Client: The target is a DUF4937 domain-containing protein from Bacillus: MLIKKIVCETDVANAEVFAQAQSRWGALSRVNGFVKQAGGWRKNADGLFIAEIISVWENRQAYDHFMENEHDRIYEENEQKAAILSIEVMLYEEDEPFIHGLLHHPDIRYEPDWTVVRT

The starting design is an antibody Fv: VH: QVQLQQSGPRLVRPSQTLSLTCAISGDSISSFDFAWSWIRQSPSRGLEWLGRTIVFPNQINDYAVSVKSRITVNPDTSRNQFTLQLNSVTPEDTALYYCARNFHHSENNNSIYFSYWGQGTLVTVSS VL: QSALTQPASVSGSPGQSITISCTGTSSNIGSNNQVNWYQQHPDKAPKVLLYEVNLRGSGVSSRFSGSKSGNTASLTISGLQAEDQADYHCSSASGDGFAVFGGGTKLTVL

How does it sit?

Consultant: These structures and effects come from a prediction model, so real binding may differ. Numbering is sequential along each chain; antibody residues are marked heavy or light, and the rest are the target's.

Heavy Phe103 lies against a helix at Asp64, Met67 and Glu68, while heavy Arg101, Tyr113, Ser115 and Tyr116 hydrogen-bond to Glu68. Light Tyr51 meets Asp64, heavy Asp33 pairs with Lys4, and heavy Phe32 covers Ile87 and Val89 on a strand.

Client: What does the first step, heavy Phe103Leu, Ser106Gly and Glu107Pro, do?

Consultant: Predicted binding is improved, making this the baseline for further swaps. Heavy Leu103 still rests on Asp64 and Met67, and heavy Gly106 only grazes Val89, as serine does. Heavy Pro107 gives up contact but removes a negative charge beside Glu88, which may relieve repulsion.

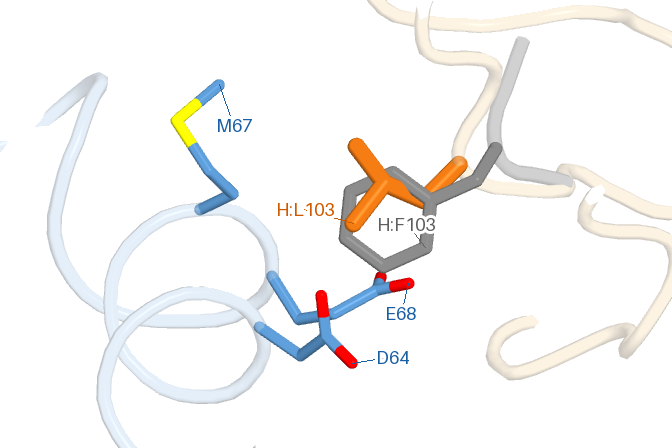
Heavy Phe103Leu beside Asp64, Met67 and Glu68, with the old side chain gray, the new orange and target residues blue. Dashes in these pictures mark polar contacts in a single prediction; a bond that most other predictions lack is treated as absent in the text.

Client: And heavy Phe34Lys with Tyr116Ala?

Consultant: Predicted binding is sharply reduced, with no reliable placement, so the baseline stays. Alanine cannot make the tyrosine's hydrogen bond to Asn69, and lysine puts a charge near Met67; either could be responsible.

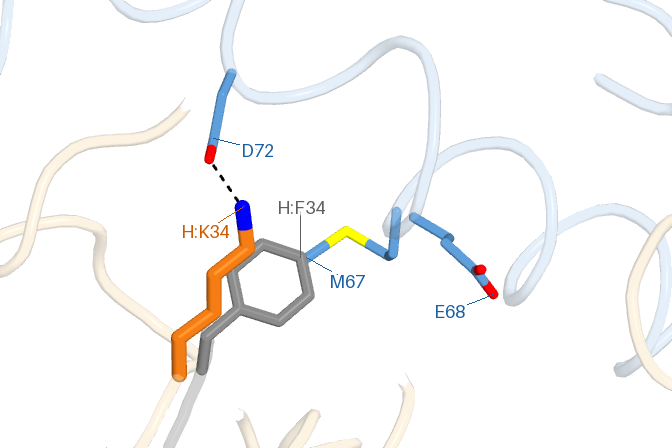
Heavy Phe34Lys near Met67, Glu68 and Asp72.

Client: What about heavy Phe34Tyr with light Gly57Pro?

Consultant: That is less likely to bind, by the model, and is dropped. Heavy Tyr34 gains a hydrogen bond to Met67's backbone, but light Ser58 loses its bond to Asn69. The neighboring proline makes no steady contact and may reshape that loop.

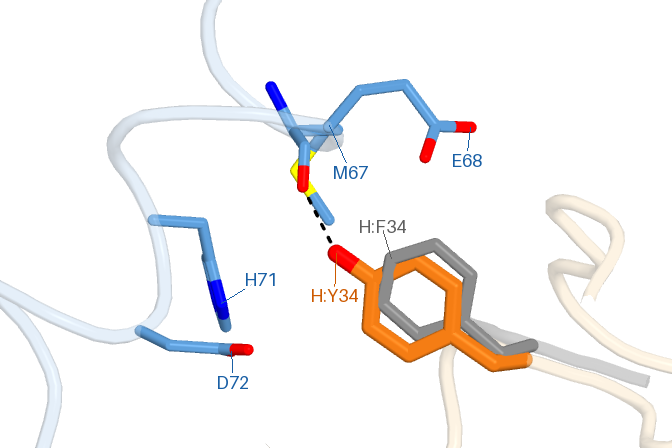
Heavy Phe34Tyr near Met67, Glu68 and His71.

Client: Heavy Ser31Lys, Asp33Glu, Ile54Val and Tyr113Lys?

Consultant: Together they are predicted to boost binding, and they enter the baseline. Heavy Lys31 gains a salt bridge to Asp72, and heavy Lys113 turns a hydrogen bond with Glu68 into another. Heavy Glu33 keeps the Lys4 pairing, while heavy Val54 stays off the target. Positive charges plausibly suit this acidic helix, though no swap is isolated.

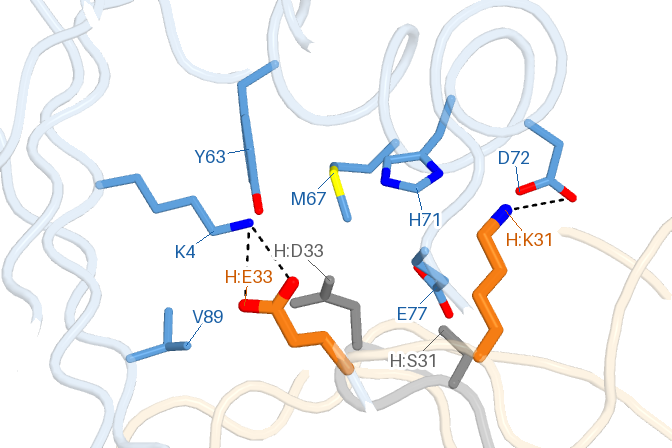
Heavy Asp33Glu and Ser31Lys near Lys4, Met67 and Asp72.

Client: Suppose the next step is heavy Lys31Ser, Glu33Asp, Phe56Tyr and Leu103Ile.

Consultant: Predicted binding is greatly reduced, and the baseline holds. Heavy Ser31 loses the Asp72 bridge and heavy Ile103 loses touch with Asp64. New hydrogen bonds, from heavy Asp33 to His71 and heavy Tyr56 to Ile84's backbone, apparently cannot compensate.

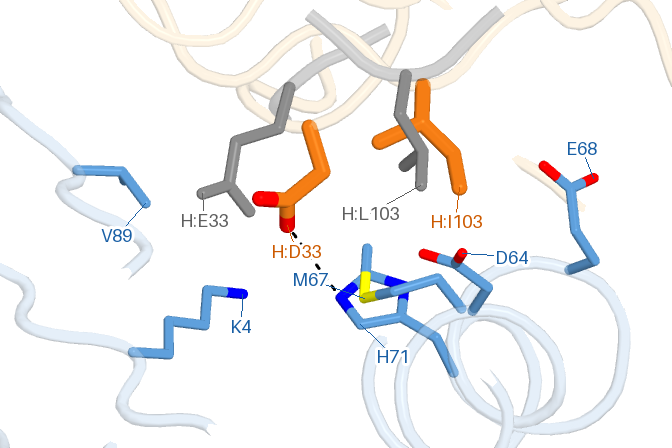
Heavy Glu33Asp and Leu103Ile near Lys4, Asp64 and Met67.

Client: What does light Asp96Asn do alone?

Consultant: It makes the design more likely to bind, by the model, and is kept. It removes a negative charge from light CDR3, but neither residue steadily touches the target, so contacts don't explain the gain.

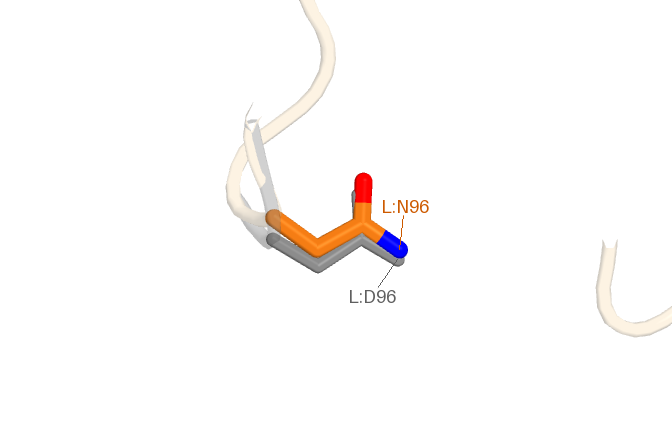
Light Asp96Asn, with no target residue close enough to draw.

Client: Heavy Phe56Glu and Tyr116His, with light Tyr51Trp?

Consultant: These are predicted to diminish binding greatly and are discarded. Heavy His116 loses the hydrogen bonds to Asn69 and Glu68's backbone. Light Trp51 spreads across Arg60, Gln61 and Asp64 but forfeits the bond to Asp64, while heavy Glu56 still leans on Lys81. The lost polar bonds may outweigh the added packing.

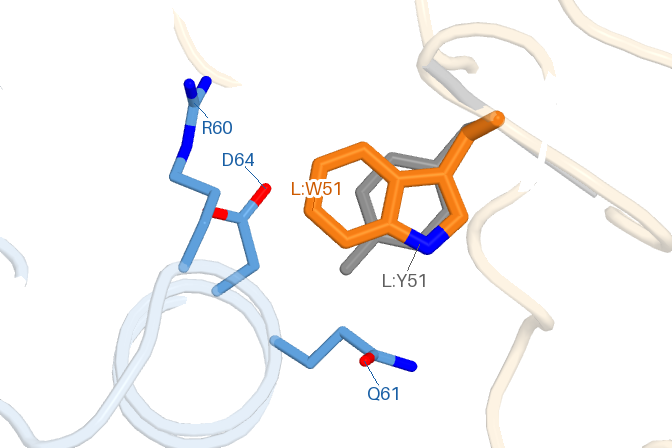
Light Tyr51Trp beside Arg60, Gln61 and Asp64.

Client: How about heavy Lys31Glu, Leu103Ile and Ser111Thr, with light Gly57Ser?

Consultant: Predicted binding is reduced, so none is kept. Heavy Glu31 rests on Tyr75 instead of pairing with Asp72, making charge reversal a likely cause. Heavy Ile103 retains Met67 and Glu68, heavy Thr111 gains a hydrogen bond to Arg60, and light Ser57 stays clear.

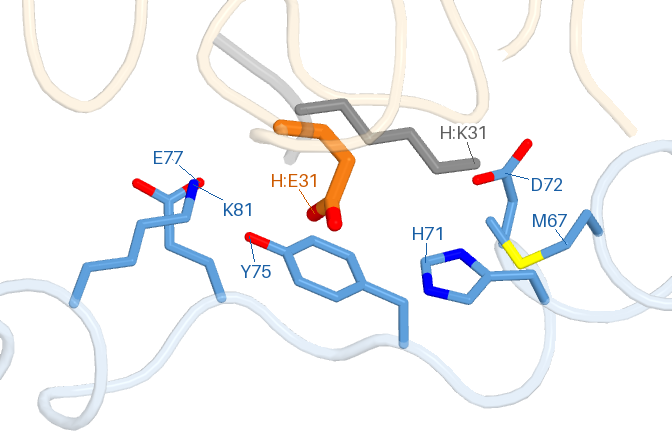
Heavy Lys31Glu near Asp72, Tyr75 and Glu77.

Client: And light Tyr51Asn by itself?

Consultant: By the model, it is less likely to bind, and tyrosine stays. This framework residue both lies against Asp64 and hydrogen-bonds to it. Asparagine does neither, presumably because it is too short.

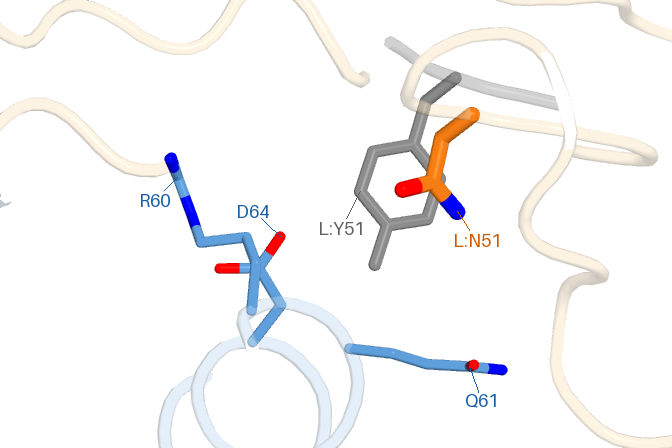
Light Tyr51Asn near Arg60, Gln61 and Asp64.

Client: Heavy Asp27Pro, Lys31Tyr and Ser115Gly?

Consultant: This step is predicted to diminish binding, leaving the baseline in place. Heavy Pro27 removes a like charge near Asp72, but heavy Tyr31 trades the salt bridge for contacts with His71 and Tyr75. Heavy Gly115 also lacks the hydroxyl that bonds to Glu68. Those losses probably dominate.

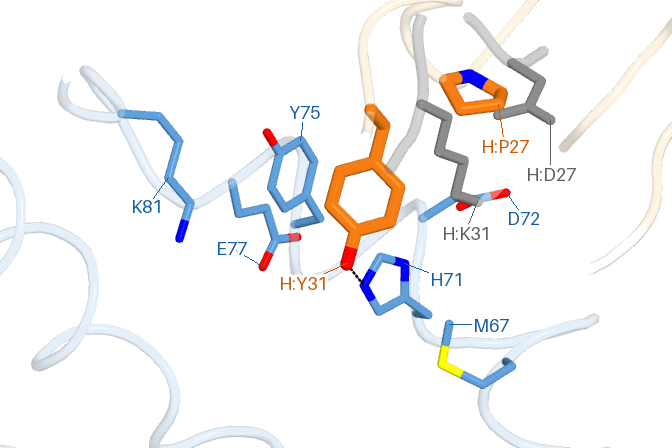
Heavy Lys31Tyr and Asp27Pro near His71, Asp72 and Tyr75.

Client: What of heavy Phe56Leu, Asn109Leu and Tyr116Arg, with light Leu55His?

Consultant: Predicted binding is severely reduced, and the set is dropped. The model finds no convincing arrangement, so blame is hard to assign. In the baseline, heavy Phe56 touches Lys81, heavy Asn109 bonds to Val89's backbone, heavy Tyr116 holds Glu68 and Asn69, and light Leu55 covers Arg60 and Gln61.

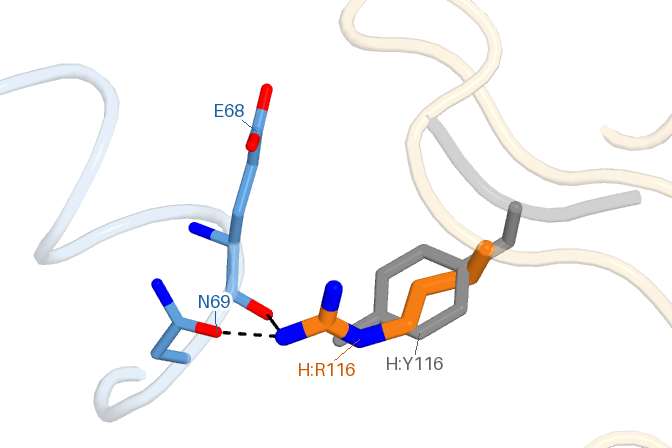
Heavy Tyr116Arg near Glu68 and Asn69.

Client: Heavy Leu103Arg alone?

Consultant: The design is far less likely to bind, by the model, and leucine stays. Leucine nestles against Met67 and Glu68, whereas the arginine variant has no dependable pose. Despite the nearby acids, this spot seems unable to house a long, charged side chain.

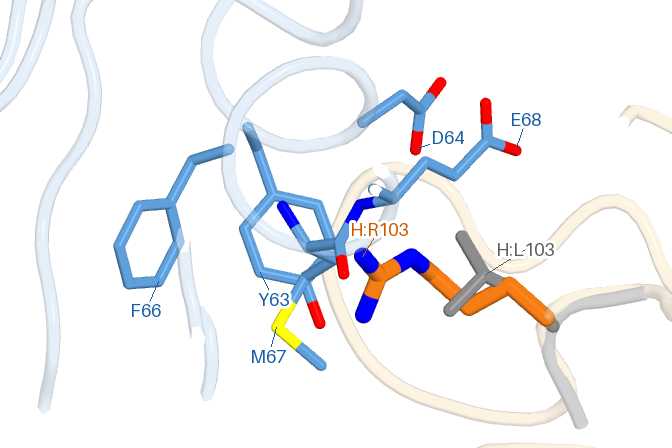
Heavy Leu103Arg laid onto the earlier design's pose, near Asp64, Met67 and Glu68.

Client: And heavy Glu33Leu with Leu103Tyr?

Consultant: The pair is predicted to diminish binding sharply and is set aside. The pose is again uncertain. Heavy Leu33 cannot form the salt bridge to Lys4, and heavy Tyr103 may crowd the helix around Met67.

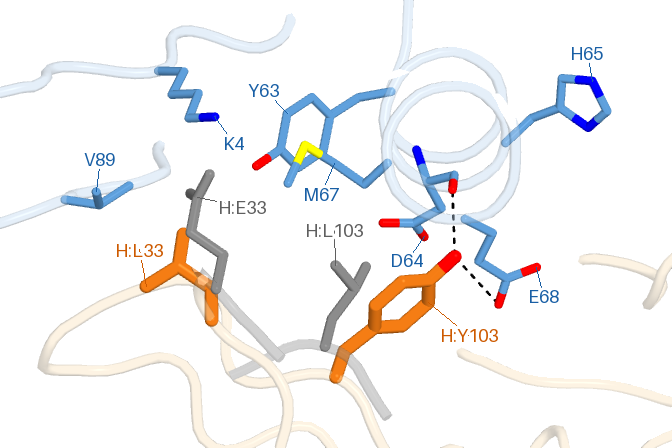
Heavy Leu103Tyr and Glu33Leu near Lys4, Met67 and Glu68.

Client: Heavy Ile29Val and His104Tyr, with light Gly57Ala and Ser94Asp?

Consultant: Predicted binding is improved, giving a new baseline. None of these loop positions steadily contacts the target before or after, so any explanation, such as better loop shape, is conjecture.

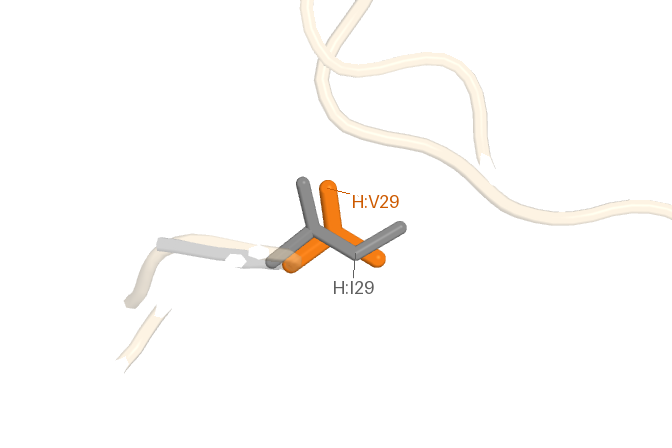
Heavy Ile29Val, with no target residue within drawing range.

Client: What about heavy Phe32Ile and Phe34Val, with light Tyr51Arg and Leu55Val?

Consultant: Predicted binding is strongly reduced, so the baseline stands. Heavy Ile32 leaves Ile87 and Val89, heavy Val34 no longer brushes the helix, and light Val55 loses Arg60. Light Arg51 forms a salt bridge to Asp64, but that seemingly cannot repay the packing lost with smaller side chains.

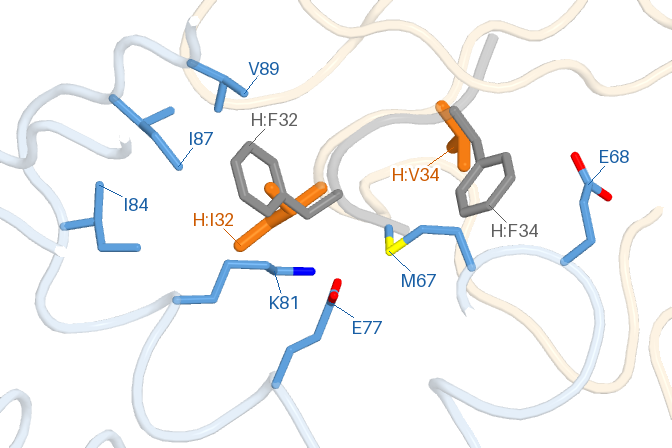
Heavy Phe32Ile and Phe34Val near Met67, Ile87 and Val89.

Client: Heavy Asn102Ser with Ile112Thr?

Consultant: The result is more likely to bind, by the model, and both swaps are kept. They shrink heavy CDR3 side chains that have no steady hold on the target in either form, so the contacts leave this unexplained.

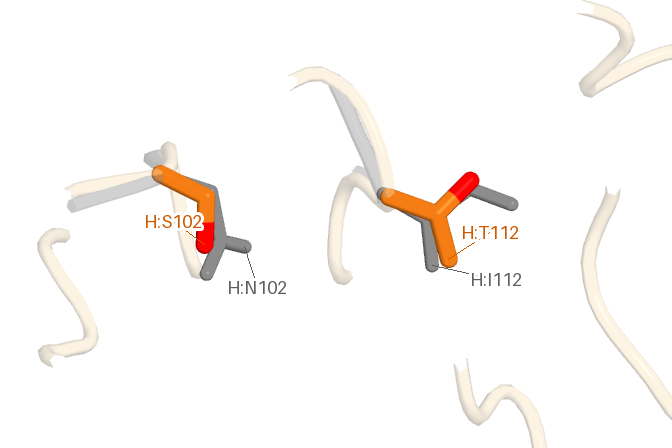
Heavy Asn102Ser and Ile112Thr, with no target residue near enough to show.

Client: Which design comes out best?

Consultant: That baseline, whose predicted binding is greatly improved over the start, with a confidently modelled interface. It carries heavy Ile29Val, Ser31Lys, Asp33Glu, Ile54Val, Asn102Ser, Phe103Leu, His104Tyr, Ser106Gly, Glu107Pro, Ile112Thr and Tyr113Lys, plus light Gly57Ala, Ser94Asp and Asp96Asn.

Its sequence is: VH: QVQLQQSGPRLVRPSQTLSLTCAISGDSVSKFEFAWSWIRQSPSRGLEWLGRTVVFPNQINDYAVSVKSRITVNPDTSRNQFTLQLNSVTPEDTALYYCARSLYHGPNNNSTKFSYWGQGTLVTVSS VL: QSALTQPASVSGSPGQSITISCTGTSSNIGSNNQVNWYQQHPDKAPKVLLYEVNLRASGVSSRFSGSKSGNTASLTISGLQAEDQADYHCSSADGNGFAVFGGGTKLTVL

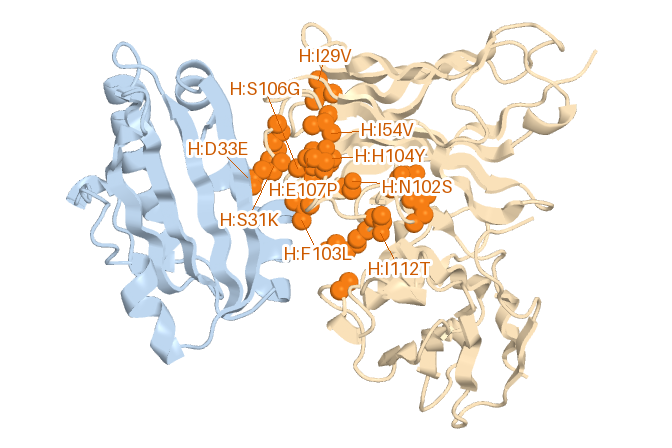
The whole final complex, with the target pale blue, the binder pale orange and side chains that differ from the start as orange spheres.

Client: So what does this target want from a binder?

Consultant: The predictions favor a compact hydrophobic side chain against Met67, heavy Leu103, surrounded by partners for the acidic helix: heavy Lys31 for Asp72, heavy Lys113 and Ser115 for Glu68, heavy Tyr116 for Asn69, and light Tyr51 for Asp64. Beside these, they favor an acid at heavy 33 for Lys4, and aromatic rings at heavy 32 for Ile87 and Val89 and at heavy 56 for Lys81 and Ile84.

Single swaps argue against arginine at heavy 103 and asparagine at light 51. Grouped swaps suggest, less certainly, avoiding changes to heavy Lys31, Phe32, Phe56 and Tyr116, even when the replacement offers a new contact.